# Fitting a nanobody to a helix and strand of a C2H2-type domain-containing protein

A methionine, with its long, flexible, nonpolar side chain, projects from a helix beside a strand in our target, a C2H2-type domain-containing protein. The binder is a nanobody modelled against this helix and strand. All structures and binding outcomes described here are computed, and none has been measured.

Target sequence: MELIRIRLNWRENATRLAAKLMERLAPLAIMPVIKHSEIVLDDTSAAEKPQLNQLYNLIPTLLRESGISYRSIRVFRDRIEVDDRKPARLSAEPELFICPHCGFVTPYEEEYWNHVKIHYIGF

Starting nanobody: EVQLVESGGGQVETGGSLRLSCQASGSISSILNVAWFRQRPGKEREFVATISIGNGYATYGSSVKGRFTISRDNAKSTVYLQMNSLKPEDTAVYYCYALLKYGSSWGQGTQVTVSS

Here is the predicted structure of the unmutated complex.
């Protein structure tokens, strides 16, 4: 039985993300379980197994809601790897990305680049 | 390590109400979310409701939304399930579940029987 895993660098971020995953996935009987900085999705009671692409689309929203800054999200056959930054509570200086075109501000590098690209649409 | 004990089950008439309690003991500071599940005879476990211990945000299964309310009392390390407008279809063993900072925990269950 192959369970999907979501791997992070920081245990505090994994804890925060798992709590948000519980809110969204428990109604589907998909239960996150935290092991160190990895979240295992227990789907033994689920009618439908979680799909990697659906998780990939959901996770950026949950990272933002959890206040988790990250560099990238990568998808593998049986896991998603989040390259999260050190939790803000453990950091003295928050990292902010400011769009030079409109002043949009985010602590999330991937969100920043996705936003900045809209200024170059039609290229 | 966290132990969960459910209580408050019993027999009630259709349209009646019950309140289930899930009391936690052990390393209770590790609890992130608590959920209620139920299992009808011959059926798989079904999600009922969940609550985040930190901020109190609650989510409900479609079959119970509007009738059941999950709540927490962090001072008593207890999560409640208030069940109103009970129907025979709500007859099941109700299980408490906790997502922990490391791992998870299930209670042993409490029987709820709703008679016609």
């Amino acid at each position: 039985m192959e369970l999907i895993r979501i791997r992070l660098n920081w245990r505090e971020n994994a804890t925060r993300l798992a709590a948000k995953l519980m809110e969204r996935l428990a109604p589907l009987a998909i239960m996150p379980v935290i092991k160190h900085s990895e979240i295992v999705l227990d789907d033994t009671s689920a009618a439908e197994k979680p799909q990697l692409n659906q998780l990939y689309n959901l996770i950026p929203t949950l990272l933002r809601e959890s206040g988790i800054s990250y560099r990238s999200i990568r998808v593998f056959r049986d896991r998603i790897e989040v390259d999260d930054r050190k939790p803000a509570r453990l950091s003295a200086e928050p990292e902010l990305f400011i769009c030079p075109h409109c002043g949009f501000v985010t602590p999330y590098e991937e969100e920043y680049w996705n936003h900045v690209k809209i200024h170059y649409i039609g290229f | 390590e966290v132990q969960l004990v459910e209580s408050g089950g019993g027999q009630v008439e259709t349209g009646g109400s019950l309140r289930l309690s899930c009391q936690a003991s052990g390393s209770i500071s590790s609890i992130l979310n608590v959920a209620w599940f139920r299992q009808r005879p011959g059926k798989e476990r079904e999600f009922v409701a969940t609550i985040s211990i930190g901020n109190g945000y609650a989510t409900y299964g479609s079959s119970v939304k509007g009738r059941f309310t999950i709540s927490r009392d962090n001072a008593k390390s207890t999560v409640y399930l208030q069940m109103n407008s009970l129907k025979p279809e709500d007859t099941a063993v109700y299980y408490c579940y906790a997502l922990l900072k490391y791992g998870s925990s299930w209670g042993q269950g409490t029987q709820v029987t709703v008679s016609s």

Residues are numbered sequentially along each chain, not by an antibody scheme. The methionine is target M22, and the strand runs from M31 to K35. Every substitution is in the binder, and each mutant is compared with the parent, the best design up to that point.

## The surface around target M22 and the strand edge

Binder Y97, in CDR3, lies against target M22 and M31. What happens with Y97R? Predicted affinity decreases sharply, and the mutant has no reliable placement on the target. A charged side chain is probably a poor replacement for an aromatic ring beside these methionines.

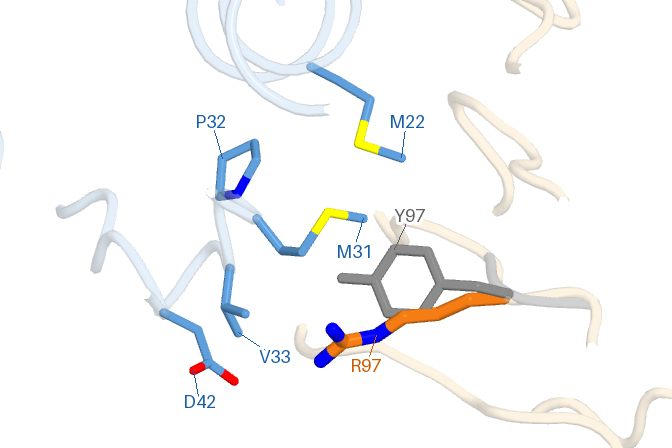
Y97R is overlaid on the parent's pose near target M22 and M31, with the old side chain gray, the new one orange and target residues blue. The close-ups each come from a single predicted structure, whose polar contacts are dashed; the text follows the consensus of the predictions, so the two can differ.

Binder N33, in CDR1, touches target A19 and M22 and hydrogen-bonds to the A19 backbone, while binder N55, in CDR2, grazes target E23. How does N33T with N55L fare? It ranks far worse, with an uncertain pose. Threonine may be too short to reach the helix, though either substitution could be responsible.

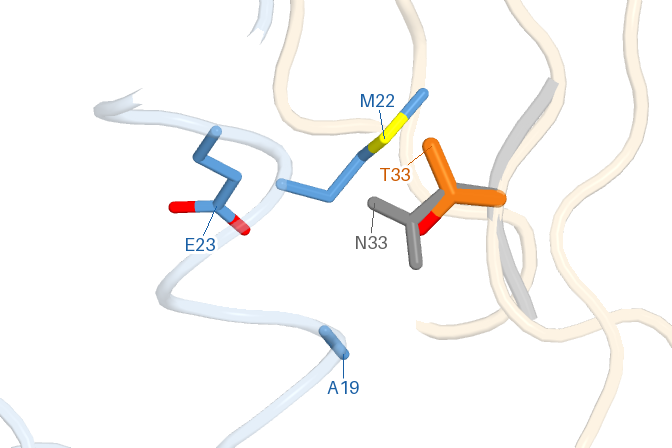
N33T is overlaid on the parent's pose beside target A19, M22 and E23.

In CDR3, L99 nestles among target A18, M22 and P32, and K101 brushes target R11, T15 and I34. What do L99A and K101R do together? The mutant is predicted to bind much more weakly, and its position is unresolved. Alanine plausibly leaves a gap between helix and strand, but the arginine's effect cannot be separated out.

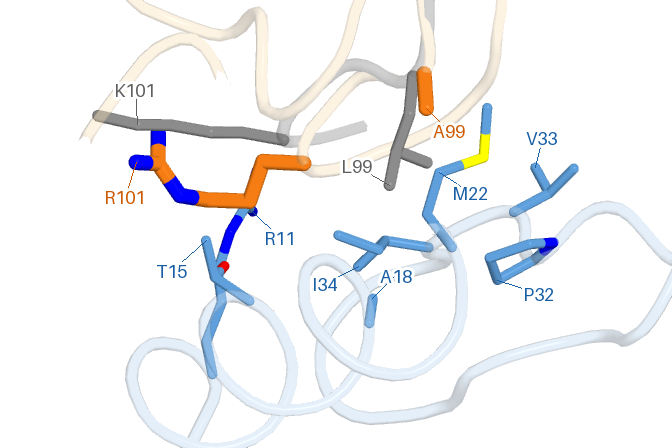
L99A and K101R are overlaid on the parent's pose near target R11, T15, A18, M22, P32 and I34.

Binder G103 makes a backbone-to-backbone hydrogen bond with target I34. How does G103S compare? It ranks far worse and yields no dependable pose. Pairing with the strand may require glycine's small size or its backbone freedom.

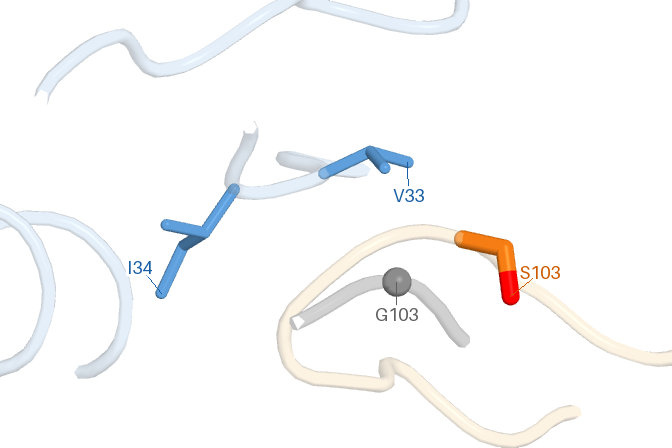
G103S is shown beside target V33 and I34.

What about N55S, at the light contact with target E23, together with L99M, among target A18, M22 and P32? Predicted affinity increases, and this mutant becomes the parent. Binder S55 has no lasting contact, while M99 keeps leucine's partners. Elsewhere, framework F37 gains target A29, and binder N33 no longer rests against target A19. Flexible methionine may fit the hollow better, although this pair alone cannot establish that.

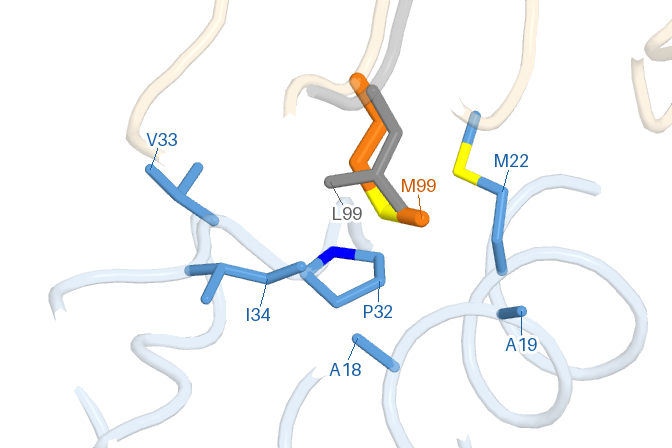
L99M is shown among target A18, M22 and P32.

Binder T50, in CDR2, skims target M22, and binder Y102 now lies against target K35 and H36. Where does T50M with Y102R rank? Far worse than the parent, even though M50 settles against target M22 and E23 and R102 hydrogen-bonds to target H36. The K35 contact is gone, perhaps through repulsion between positive charges, but either substitution could carry the cost.

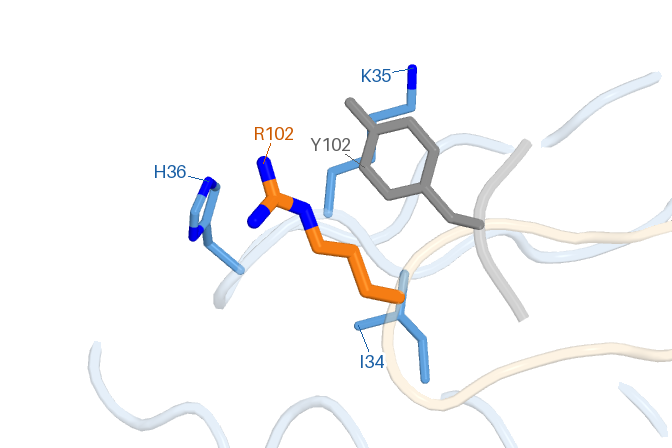
Y102R is shown with target I34, K35 and H36.

Binder N33 now rests only against target M22. What does N33H do? The mutant is predicted to bind more tightly and is carried forward. H33 touches both target A19 and M22, suggesting that a compact polar ring covers this part of the helix better.

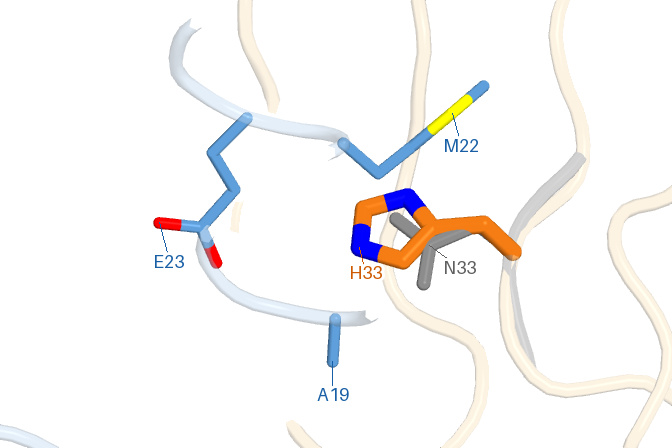
N33H is shown facing target A19, M22 and E23.

## CDR3 along the target strand

Binder M99 contacts target A18, M22 and P32. What if M99L restores the starting residue? Predicted affinity decreases greatly. Leucine keeps M22 and P32 and picks up target I34, but loses A18. This isolates a preference for methionine in this parent, probably because its unbranched chain reaches further toward the helix.

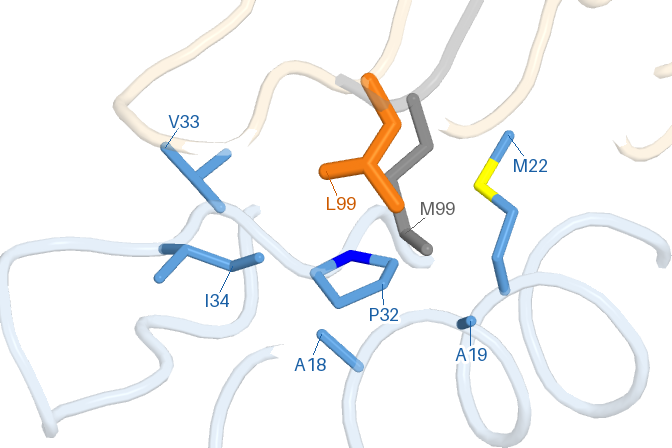
M99L is shown among target A18, M22, P32 and I34.

Binder L100 only grazes target I34. Does L100F matter? The mutant ranks far worse. F100 is just as marginal a contact, but the binder shifts on the target. The ring may disturb the loop, though the contacts give no clear explanation.

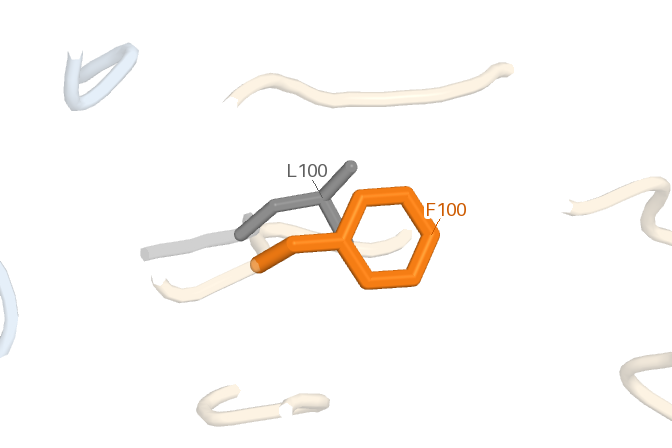
L100F is shown with the parent overlaid on the new pose and no target residue near enough to draw.

What does Y102R do on its own, replacing the ring against target K35 and H36? This mutant is predicted to bind far more weakly. R102 touches and hydrogen-bonds to H36, but loses K35, and the pose moves. Arginine is therefore costly without T50M, plausibly because its charge is unwelcome near the target lysine.

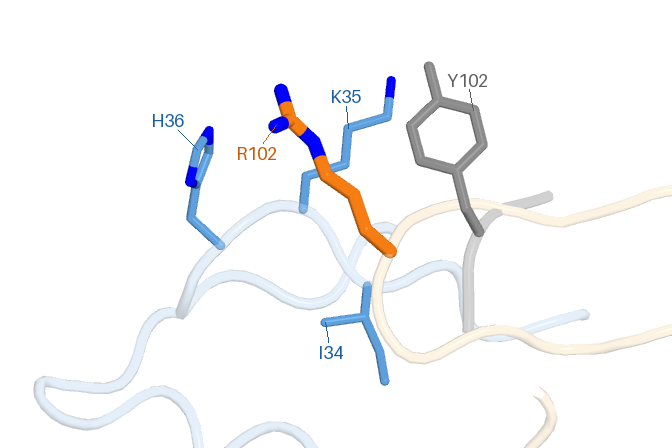
Y102R is shown beside target I34, K35 and H36.

Binder T50 lightly touches target M22, and binder M99 spans target A18, M22 and P32. What follows from T50W with M99V? A large decrease in predicted affinity, with no trustworthy pose. Short, branched valine may underfill the hollow, tryptophan may crowd M22, or both.

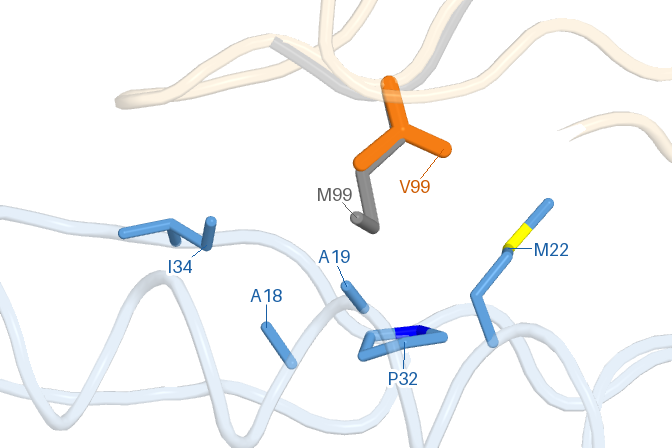
M99V is overlaid on the parent's pose among target A18, M22 and P32.

Binder S104 just reaches target V33. What does the extra methyl group of S104T bring? The mutant ranks far worse. Yet T104 sits more fully against V33, and binder H33 gains a hydrogen bond to the target A19 backbone. These contacts do not explain the result.

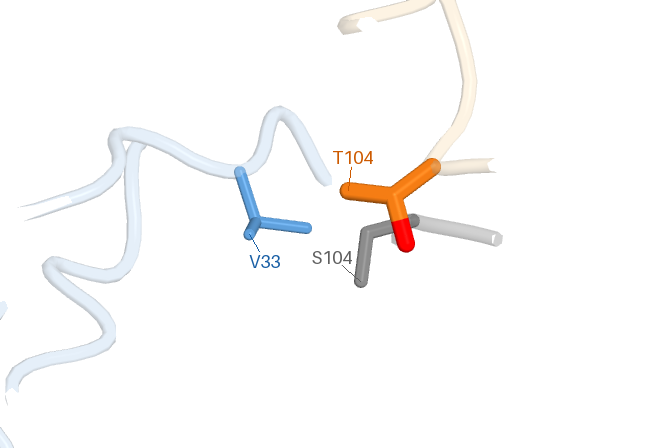
S104T is shown next to target V33.

## The helix face and the rim

Binder S52, in CDR2, has no persistent target contact, and binder K101 brushes target I34. How do S52D and K101I fare together? The mutant ranks better and becomes the parent. The pose shifts, I101 lightly touches target R11, T15 and I34, and binder H33 hydrogen-bonds to the target A19 backbone. D52 lies near the like charge of target E23, which would normally be unfavorable. Removing a positive charge near R11 may compensate, but neither substitution can be credited alone.

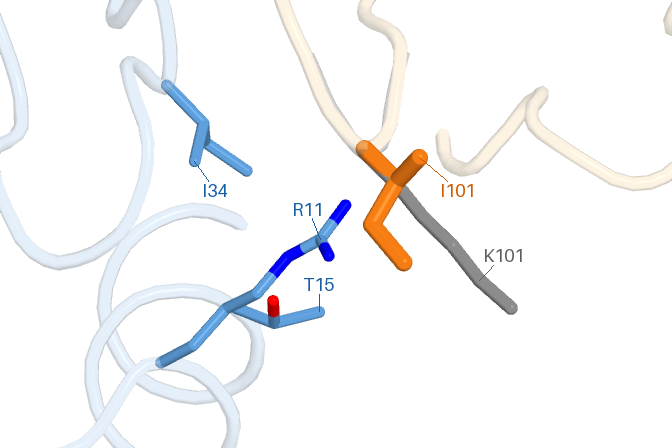
K101I is shown near target R11, T15 and I34.

Binder T59 skims target E23 and P27, as binder S104 does target V33. What comes of T59I with S104D? Predicted affinity decreases steeply. I59 lies against target A26 and P27, and D104 grazes target I34. However, the binder moves, losing its H33 hydrogen bond and the contact between its F37 and target A29. The local gain seems to come at the expense of the overall fit.

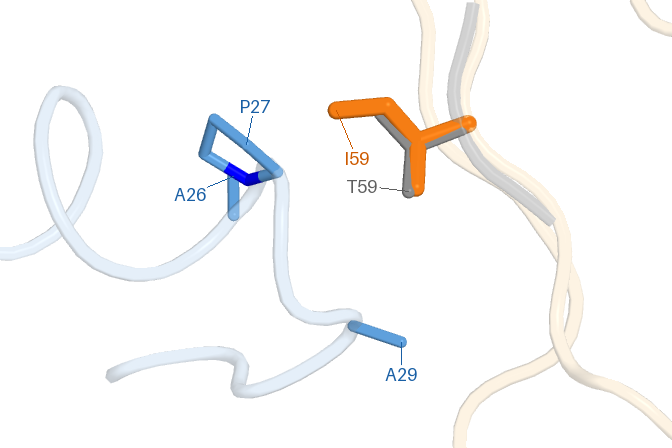
T59I is shown near target A26, P27 and A29, with the parent overlaid on the new pose.

Binder H33 touches target A19 and M22 and bonds to the A19 backbone, while binder I101 brushes target R11, T15 and I34. What about H33F with I101Q? Binding is predicted to be much weaker. F33 contacts A19, M22 and target E23, but its ring cannot make the hydrogen bond. Both Q101 and binder L32 are out of contact with T15. Either loss could contribute.

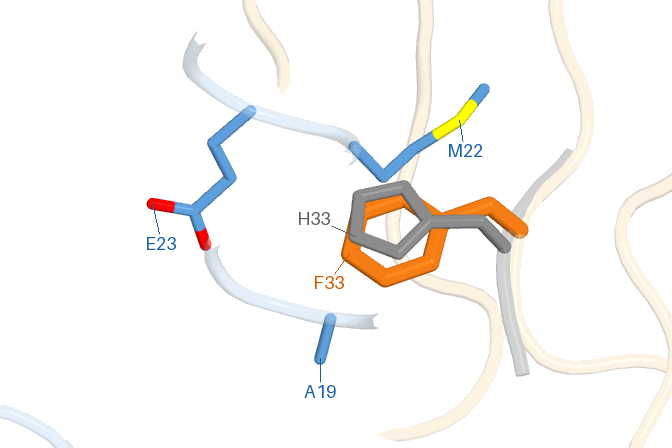
H33F is shown against target A19, M22 and E23.

Binder T59 sits at the fringe of target E23 and P27, and binder Y97 covers target M22 and M31. How does T59M with Y97F compare? It ranks worse. Both new residues keep the same partners, but binder H33 loses its hydrogen bond. The tyrosine hydroxyl might help organize the interface, although T59M could equally be the cause.

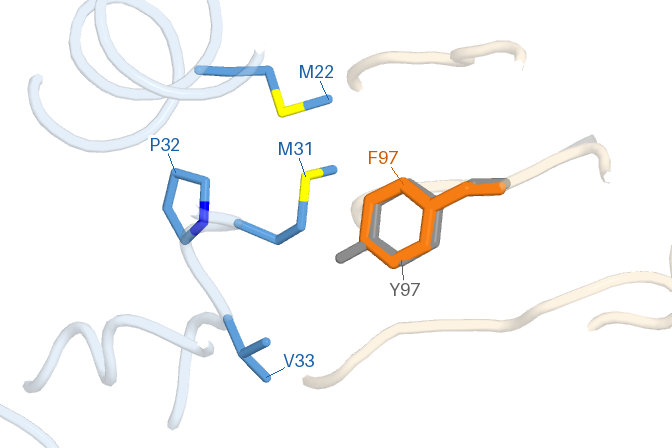
Y97F is shown with target M22, M31, P32 and V33.

## The CDR3 turn beside target I34

Binder Y102 leans on target K35 and H36. What does Y102S change? Predicted affinity stays about the same, and the parent is retained. S102 gives up those contacts and merely grazes target I34. The ring thus appears dispensable, which suggests that Y102R suffers from what arginine adds.

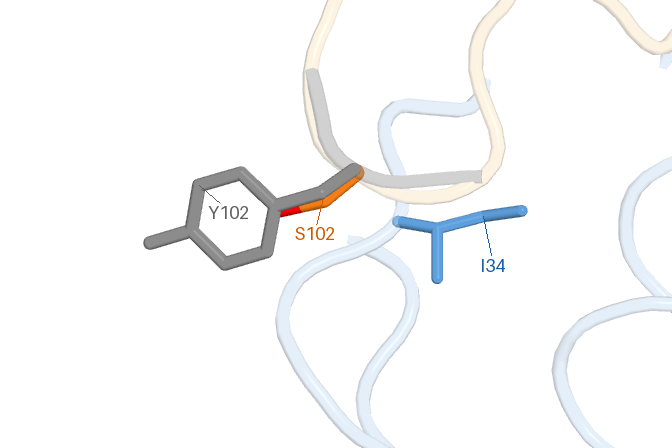
Y102S is shown near target I34, with the parent overlaid on the new pose.

Binder L100 still makes only glancing contact with target I34. Where does L100W land? It is predicted to bind more weakly. W100 remains peripheral, while binder Y102 loses target K35 and H36 and binder G103 loses its backbone bond to I34. As with phenylalanine, an aromatic group here may unsettle the loop.

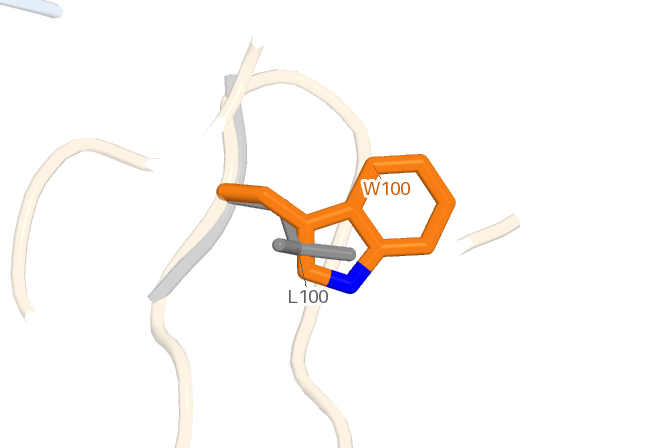
L100W is shown with the parent overlaid on the new pose and no target residue within drawing distance.

## The whole interface

The best design carries N33H, S52D, N55S, L99M and K101I. It ranks far better than the start, and its interface is predicted with confidence.

Final nanobody: EVQLVESGGGQVETGGSLRLSCQASGSISSILHVAWFRQRPGKEREFVATIDIGSGYATYGSSVKGRFTISRDNAKSTVYLQMNSLKPEDTAVYYCYAMLIYGSSWGQGTQVTVSS

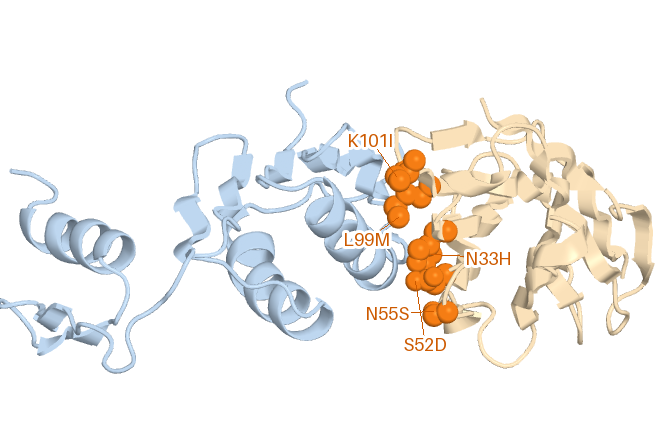
The final complex is shown with the target pale blue, the binder pale orange and the side chains that differ from the start as orange spheres.

The predictions favor a binder that surrounds target M22 with a flexible methionine at 99, an aromatic ring at 97, and a histidine at 33 that can both touch the helix and hydrogen-bond to its backbone. They also favor glycine at 103, paired with the backbone of target I34. Binder L32, F37, F47 and Y57 supply further nonpolar contact, though no mutant tests them. D52, S55 and I101 arrive in paired substitutions, so their individual value is uncertain.

In CDR3, the predictions favor keeping leucine at 100 and serine at 104, and accept either tyrosine or serine at 102. They argue against arginine at 97 or 102, aromatic bulk at 100, and leucine at 99. Less certainly, they also argue against smaller residues at 99 and larger ones at 50 or 59. Added contact at the rim is not enough to raise predicted affinity, so the priority is to preserve the fit around target M22 and the pairing with the strand.